Side-chain substitutions in a minibinder against an LICD family protein

The target is an LICD family protein from Negativicutes.

Target sequence: MIFWNYIIIDRILDSMNALTKEELKIVEFNILKDVACFCRMHNIRYFLCGGTLLGAIRHNGFIPWDDDIDIMMPREDYQRFFKLYNRSNSRYRADSLDNNPDWHMAFGRVGDTETILFENTLKKKYSKYHAFIDVFPIDGIPDNMIMHKFLVLIQKTLGVIGNASAFIYLPSKHFSDSKEENISIKNKLRTIVKYILITLLAWVPTQKVFLLVNSISKKFNFNSCNNVGLTVYVWNWSFEYASRKSMLSGIKLKFEESEFWAPKGYDEYLTNTFGDYITPPPDKNQVSHHNFDVYWLTKSC

Starting binder: SDEDEELLYLFFFDPKEFRKKLKKRLRRKNYEFYEKYGGSPLSEFEYMIYGDGFDDFLSFWFFSILDILLS

Folding the sequences together gives this model.
């Protein structure tokens, strides 16, 4: 009898089967090429977003310390993509709340099934996937400024609740910038509050929370709002958004050796998110802060 | 928390400047965090809850509520 999850994981986890950072970038880039080709053939709109878009503009590729690829699709294209992609693809799989009853995030992913990835901070039932790219739906943003701000607050709160319910309890020094141990009452109180938060939220049904997040985002139709953006999650404390006009048409930008669609109004989008995104930050040592391990299942590729 | 004290003062005495400073602070923090940790929502949550970002979470939560109240 074959125990796929157990025997393969135990034997493949040696360091010789682990993906290097460069191999991970190549895997992600190949996923993006396949997705872009599929979207072209099926008339599905997509755009580079986030750090991938920023990288296309400043670096013609990945930001040097960033090894994630992010794309976005208007909600109707997002739904078509996750409905159709898996029907004809045997290597790559697309997963989201729309097509996977066990999905645990507000947005979707496309993974390379020749890899296995373990998220070390997630509960075991959520920890396993593949080397991936992220796919986000674009929804409408209310024109009313009060509703806009309230939507940010609600979606951030639900996002924190959903993520807390999916995470395991880890006090981790991997995320701390402090090298000195300062024993202060304030730091002890923060740790206690964090542990209480994770513990109290551990029973919350993660998928139901993110179904609610998506239901709220869908109430604001892409075609009916003057502004559109990524409302299924809140990066820090703001949506990534632009006017619908800026997001209706695309421009091809170089990313690595290929070209991909970006919003024609990418300047408005990046400015709304980051402000002055052209001036690079001060030269600092940046380390990719991943709490996952990724391995080849079949190293023939 | 000098920035927090300034924002709280502006909330009561110059609401237009409060909104400008809050928006500028949010954009600066978005850019700094994105450059440090990449664009993954999971990485942002990990930093917020398990790392040094918890105070920023609490501060922005509080000021977001105040910003709504001004509207």
């Amino acid at each position: 009898m074959i125990f796929w999850n157990y025997i393969i994981i135990d034997r493949i986890l040696d360091s010789m089967n682990a993906l290097t950072k460069e191999e991970l970038k190549i895997v992600e880039f190949n996923i993006l090429k396949d997705v872009a080709c599929f979207c072209r053939m099926h008339n599905i709109r997509y755009f580079l977003c986030g750090g991938t878009l920023l990288g296309a503009i400043r670096h013609n590729g990945f930001i040097p310390w960033d090894d994630d690829i992010d794309i976005m699709m208007p909600r109707e294209d997002y739904q078509r993509f996750f409905k159709l992609y898996n029907r004809s693809n045997s290597r790559y799989r697309a997963d989201s709340l729309d097509n996977n009853p066990d999905w645990h995030m507000a947005f979707g992913r496309v993974g390379d099934t020749e890899t296995i990835l373990f998220e070390n901070t997630l509960k075991k039932k959520y920890s396993k996937y593949h080397a991936f790219i992220d796919v986000f739906p674009i929804d409408g943003i209310p024109d009313n400024m009060i509703m806009h701000k309230f939507l940010v607050l609600i979606q951030k709160t639900l996002g924190v609740i959903g993520n807390a319910s999916a995470f395991i309890y880890l006090p981790s020094k991997h995320f701390s910038d402090s090298k000195e141990e300062n024993i202060s009452i304030k730091n002890k109180l923060r740790t206690i509050v964090k542990y209480i938060l994770i513990t109290l939220l551990a029973w919350v049904p993660t998928q139901k929370v993110f179904l609610l997040v998506n239901s709220i985002s869908k109430k604001f139709n892409f075609n009916s709002c003057n502004n559109v953006g990524l409302t299924v999650y809140v990066w820090n404390w703001s949506f990534e958004y632009a006017s619908r006009k800026s997001m209706l048409s695309g421009i091809k930008l170089k990313f690595e050796e290929s070209e991909f669609w970006a919003p024609k109004g990418y300047d408005e989008y990046l400015t709304n998110t980051f402000g002055d995104y052209i001036t690079p930050p001060p030269d600092k040592n940046q380390v990719s802060h991943h709490n996952f391990d990724v391995y080849w299942l079949t190293k023939s590729c | 928390s000098d920035e927090d004290e300034e924002l709280l003062y502006l909330f009561f005495f110059d609401p237009k400047e409060f909104r400008k400073k809050l928006k500028k602070r949010l954009r600066r923090k978005n850019y700094e965090f994105y450059e440090k940790y990449g664009g993954s929502p999971l990485s942002e949550f990990e930093y917020m809850i398990y790392g040094d970002g918890f105070d920023d979470f609490l501060s922005f939560w509080f000021f977001s509520i105040l910003d709504i109240l001004l509207s």

Every structure and binding effect described here is a computational prediction, not a measurement.

Q: Is the binder mutant N30Y, Y34V, D55E predicted to bind less or more avidly than the starting design?

A: Less avidly, so the start remains the current lead. In binder helix 2, Tyr34 lies against target Gly50, Gly51, Trp235 and Phe274, whereas the short valine finds no steady partner. Binder Tyr30 trades asparagine's hydrogen bonds for packing, while Glu55 preserves the salt bridge to target Arg190. The helix 2 substitutions are the likelier culprits.

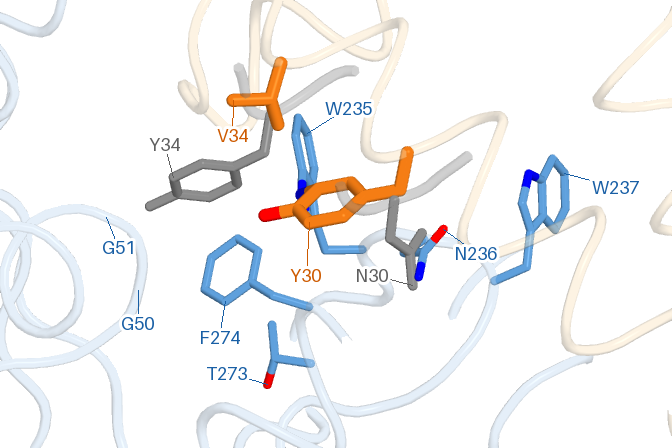
N30Y and Y34V near target Trp235 and Phe274, with old side chains gray, new ones orange and target residues blue. Only one of the repeated predictions is pictured each time, with dashes for its possible hydrogen bonds; the discussion ignores those that don't recur across predictions.

Q: Does R27Q, E35Q, E44D reduce the binder's predicted hold?

A: No, it is about the same, and the current lead stays. Binder Gln27 loses a hydrogen bond to the backbone of target Asn272, and Gln35 gives up the salt bridge to target Arg58, so neither link seems essential. Binder Asp44, though shorter, still pairs with target Lys156.

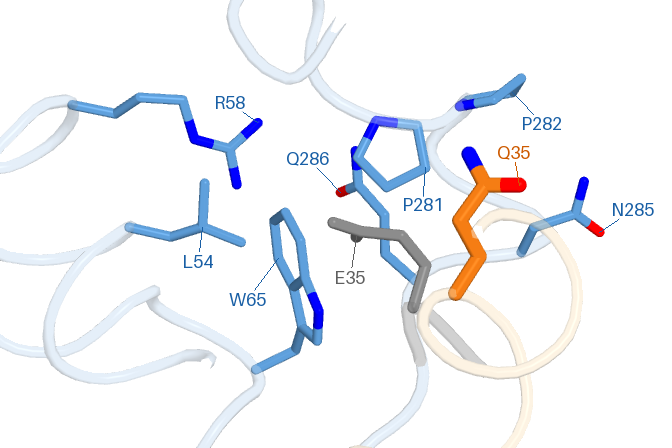
E35Q with target Arg58, Trp65 and Pro281.

Q: Would you rate L26R, L42F, E46Q as positive, negative or null for affinity?

A: Positive, by prediction, and this mutant becomes the current lead. Binder Phe42 extends beyond leucine's contact with target Phe167 to Met105, Glu119 and Leu122. Binder Gln46 keeps the hydrogen bonds to target Thr121 and Asn291 while removing a negative charge beside Glu119, plausibly easing repulsion. Binder Arg26 settles against target Trp237. Any of the three may contribute.

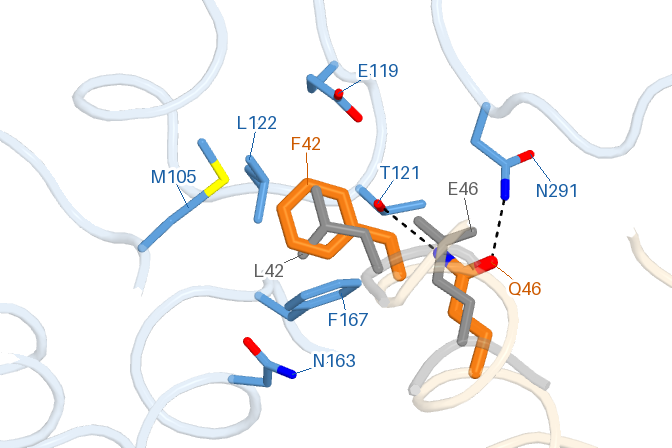
E46Q and L42F with target Met105, Glu119, Phe167 and Asn291.

Q: Does Y50L, D55W gain or lose affinity compared with the current lead?

A: It loses predicted affinity and is set aside. Binder Tyr50 rests on target Tyr169, but leucine only grazes the surface. Binder Trp55 reaches target Lys186 and Leu189 at the price of the Arg190 salt bridge, and the new packing apparently fails to compensate.

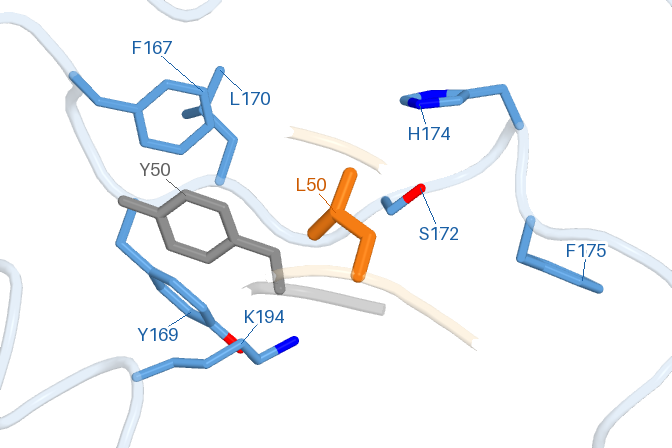
Y50L with target Tyr169, Ser172 and His174.

Q: Should we expect E35Q, E44D, Q46Y to bind less or more avidly?

A: About equally avidly in the model, so the current lead stands. Binder Gln35 still meets target Pro281, and Asp44 again holds target Lys156. Binder Tyr46 replaces hydrogen bonds to target Thr121 and Asn291 with packing against them, perhaps an even exchange.

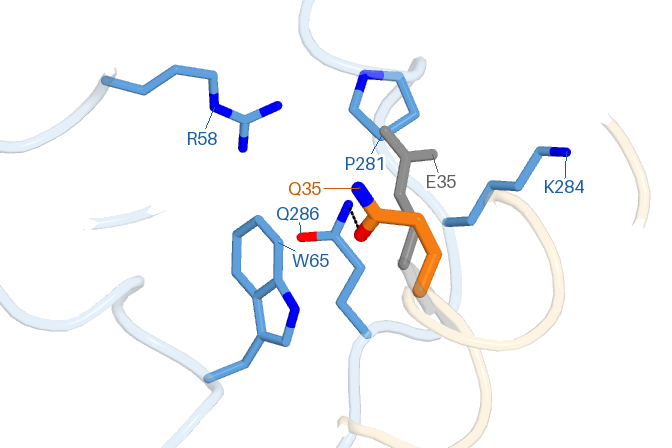
E35Q with target Trp65, Pro281 and Gln286.

Q: Does K36E, E44L, D56M reduce how well the binder holds on?

A: Yes, the predicted hold is reduced, and the mutant is dropped. Binder Leu44 still touches target Trp235 but cannot form glutamate's salt bridge to Lys156 or its hydrogen bond to Asn236. Since aspartate is tolerated here, the missing charge is a reasonable suspect. New contacts from binder Glu36 to target His289 and binder Met56 to target Trp237 seem insufficient.

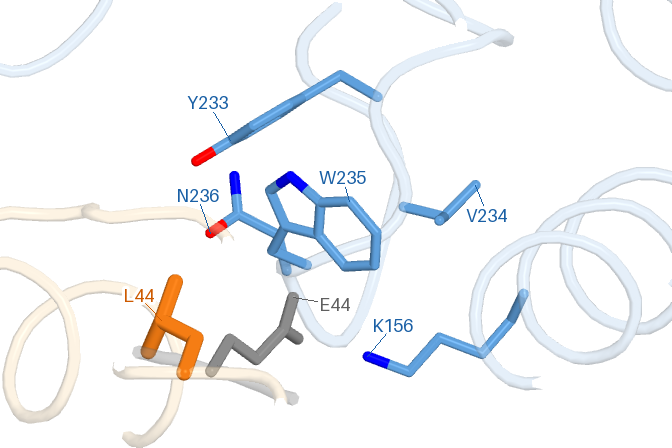
E44L with target Lys156, Trp235 and Asn236.

Q: Is Q46M, F57W, F60I positive, negative or null for affinity?

A: Strongly negative, by prediction, and it is discarded. Binder Met46 cannot make glutamine's hydrogen bonds to target Thr121 and Asn291. In binder helix 4, Trp57 and Ile60 both stay against target Trp237, and Trp57 adds target Val160. These contacts do not explain so large a drop.

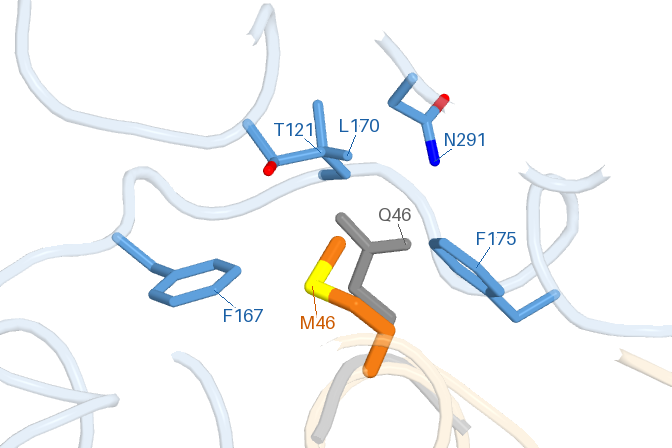
Q46M with target Thr121, Phe167 and Asn291.

Q: Does R26L, F42N gain or lose affinity?

A: It loses computed affinity, so the binder keeps Arg26 and Phe42. Binder Asn42 hydrogen-bonds to target Glu119 but no longer reaches Met105 or Leu122, while binder Leu26 still contacts target Trp237. This suggests that a broad nonpolar ring suits position 42 better than a small amide.

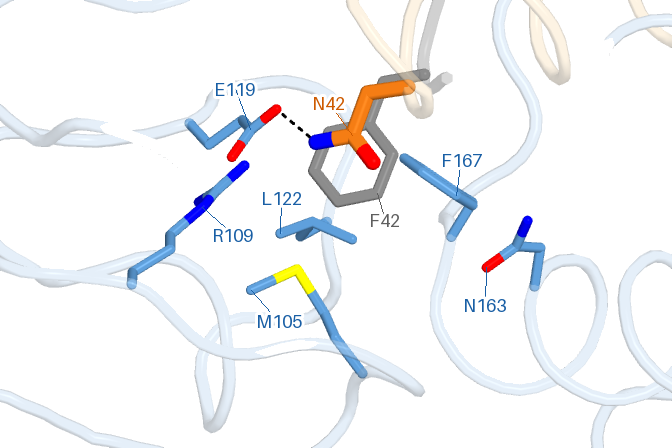
F42N with target Met105, Glu119, Leu122 and Phe167.

Q: Can you tell whether Y34F, M48I binds less or more avidly than the current lead?

A: More avidly, the model predicts, and both substitutions are carried forward. Binder Phe34 gives up tyrosine's hydrogen bond to target Asp66 but sits among Gly51, Leu54, Ile63, Trp235 and Phe274. This largely nonpolar pocket may prefer a ring with no hydroxyl to bury. Binder Ile48 only brushes target Lys156 and Lys194, though its share cannot be separated.

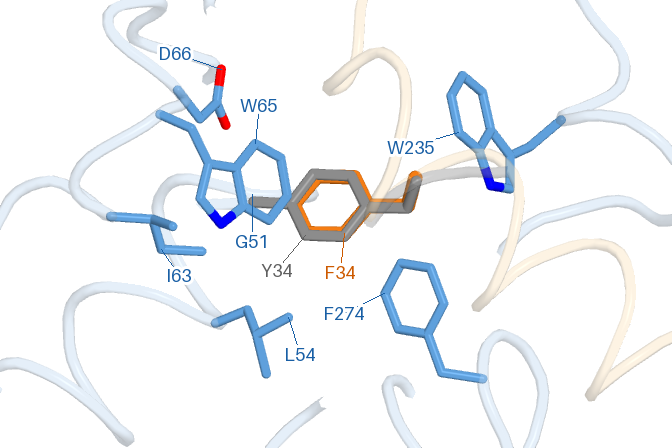
Y34F with target Leu54, Ile63, Asp66 and Phe274.

Q: Does P41V, F60L, I65F reduce the binder's hold?

A: Yes, the modelled hold weakens, and the current lead stays. Binder Phe60 spans target Val152, Leu153, Lys156 and Trp237, whereas leucine retains only Trp237, the likeliest cost. Binder Val41 keeps proline's partners, and Phe65 improves contact with target Leu153 without rescuing the mutant.

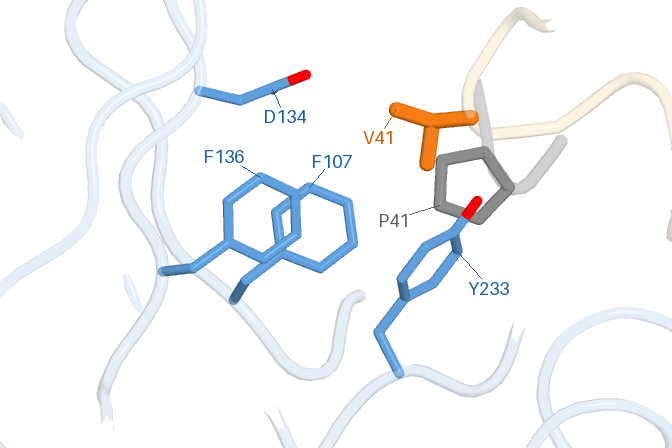
P41V with target Phe107 and Tyr233.

Q: How would you rate F34W, F45L, S71A for affinity: positive, negative or null?

A: Strongly negative in the prediction, so none is kept. In binder helix 3, Leu45 loses phenylalanine's contacts with target Ala164 and Phe167. Binder Ala71 cannot hydrogen-bond to target Lys149. Binder Trp34 keeps its pocket contacts, but its bulk may disturb the neighborhood, since the salt bridge from binder Glu35 to target Arg58 disappears.

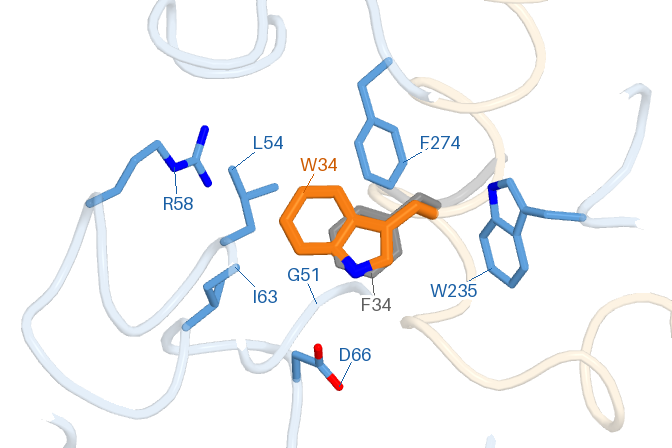
F34W with target Leu54, Arg58, Ile63 and Trp235.

Q: Does K36I, D67I gain or lose affinity?

A: It loses a great deal of predicted affinity and is rejected. Binder Ile67 still touches target Lys149 but cannot pair with its charge, and binder Ser71 loses its hydrogen bond to that lysine. These losses probably outweigh the backbone hydrogen bond that binder Ile36 gains to target His289.

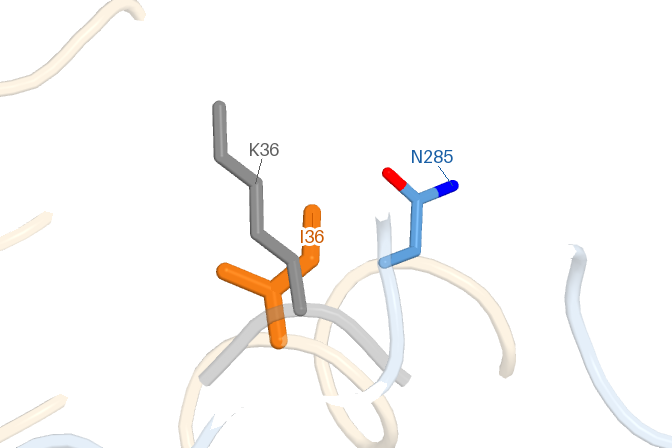
K36I with target Asn285.

Q: Would Q46L, F60E, W61I bind less or more avidly?

A: Less avidly, by computation, leaving the current lead in place. Binder Phe60 and Trp61 cover the target helix around Leu153, whereas their replacements touch only target Trp237. Binder Leu46 also forfeits the hydrogen bond to target Asn291. Lost aromatic coverage and lost polar pairing may both matter.

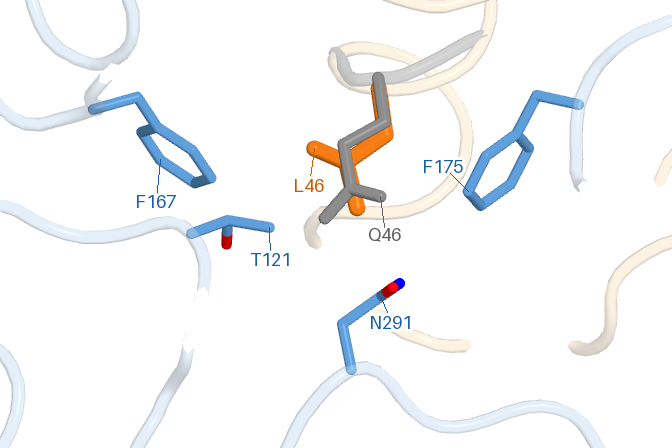
Q46L with target Thr121, Phe167, Phe175 and Asn291.

Q: Does F33I, I49A reduce the hold on the target?

A: Yes, the predicted hold is reduced, and neither substitution stays. Binder Ile33 keeps target Trp235 but loses Asn236. Binder Ala49 retains its backbone hydrogen bond to target Lys194 but is too short to reach Ile198. Trimming these side chains seems to remove useful packing.

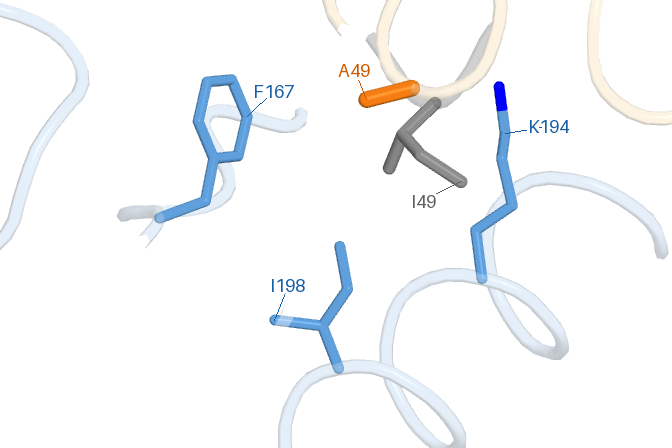
I49A with target Lys194 and Ile198.

Q: Is R26K, K29L, F34L positive, negative or null for affinity?

A: Roughly null, by prediction, so the current lead is unchanged. Binder Lys26 and Leu29 both maintain contact with target Trp237, presumably through their hydrocarbon portions. Binder Leu34 loses target Leu54 and Ile63 but keeps Gly51, Trp235 and Phe274, apparently filling enough of the pocket.

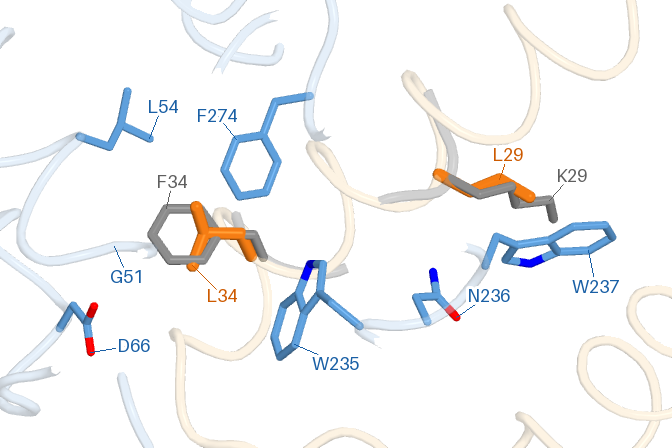
F34L and K29L with target Gly51, Trp235, Trp237 and Phe274.

Q: Does Y37L, F54W gain or lose affinity?

A: It loses modelled affinity and is not adopted. Binder Tyr37 leans on target His174 and makes a backbone hydrogen bond to His289, whereas leucine merely rests against His289. Binder Trp54 finds no partner beyond target Lys194, so the visible loss is at position 37.

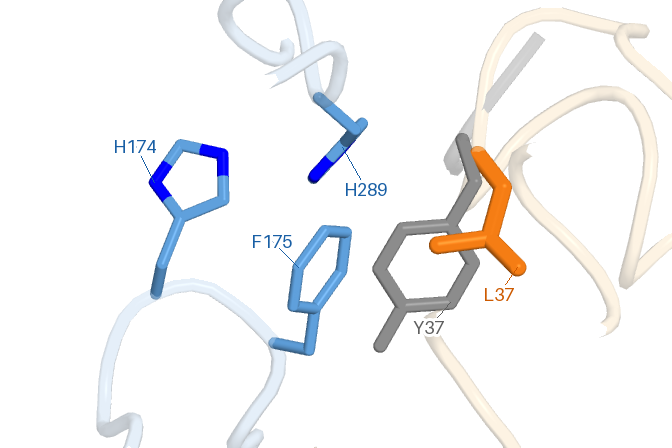
Y37L with target His174, Phe175 and His289.

Q: Is S40G, P41A, F45V expected to bind less or more avidly?

A: Less avidly in the model, and it is set aside. Binder Ala41 loses proline's fit against target Phe107 and Tyr233, and binder Val45 lets go of target Val160 and Ala164. The smaller residues probably underfill this nonpolar surface, while Gly40 may loosen the binder's loop.

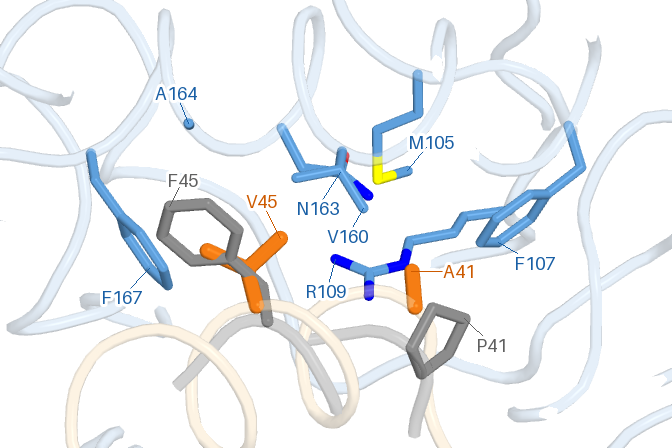
F45V and P41A with target Phe107, Val160, Ala164 and Phe167.

The best design carries L26R, Y34F, L42F, E46Q and M48I. It is predicted to be far better than the start, with a confidently modelled interface.

Final binder: SDEDEELLYLFFFDPKEFRKKLKKRRRRKNYEFFEKYGGSPFSEFQYIIYGDGFDDFLSFWFFSILDILLS

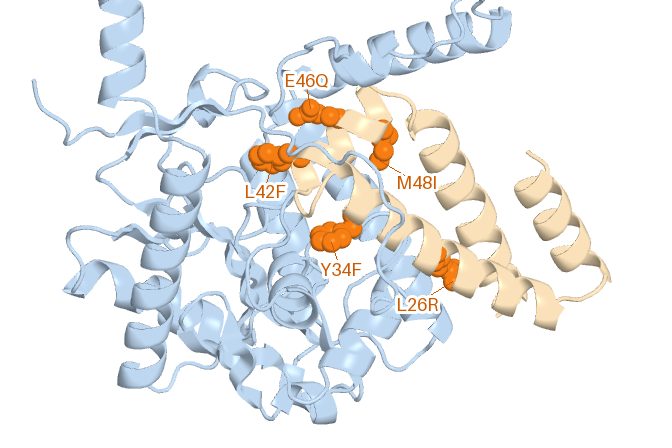
The final complex, with the target pale blue, the binder pale orange and side chains that differ from the start as orange spheres.

What this target wants must be inferred, because every mutant combines substitutions. The predictions favor well-filled nonpolar patches. Binder position 34 suits phenylalanine, or tolerably leucine, beside target Trp235 and Phe274. Binder Phe42 and Phe45 flank target Phe167, and binder Phe60 and Trp61 cover target Leu153. The binder's Phe33, Tyr37, Pro41, Ile49 and Tyr50 also appear worth keeping.

Among polar contacts, the predictions favor acidic binder residues at 44, 55 and 67, facing target Lys156, Arg190 and Lys149 respectively, and a neutral polar residue at 46, near target Glu119. They disfavor mutants that remove those acids, put valine or tryptophan at 34, or shrink the aromatic side chains of binder helices 3 and 4.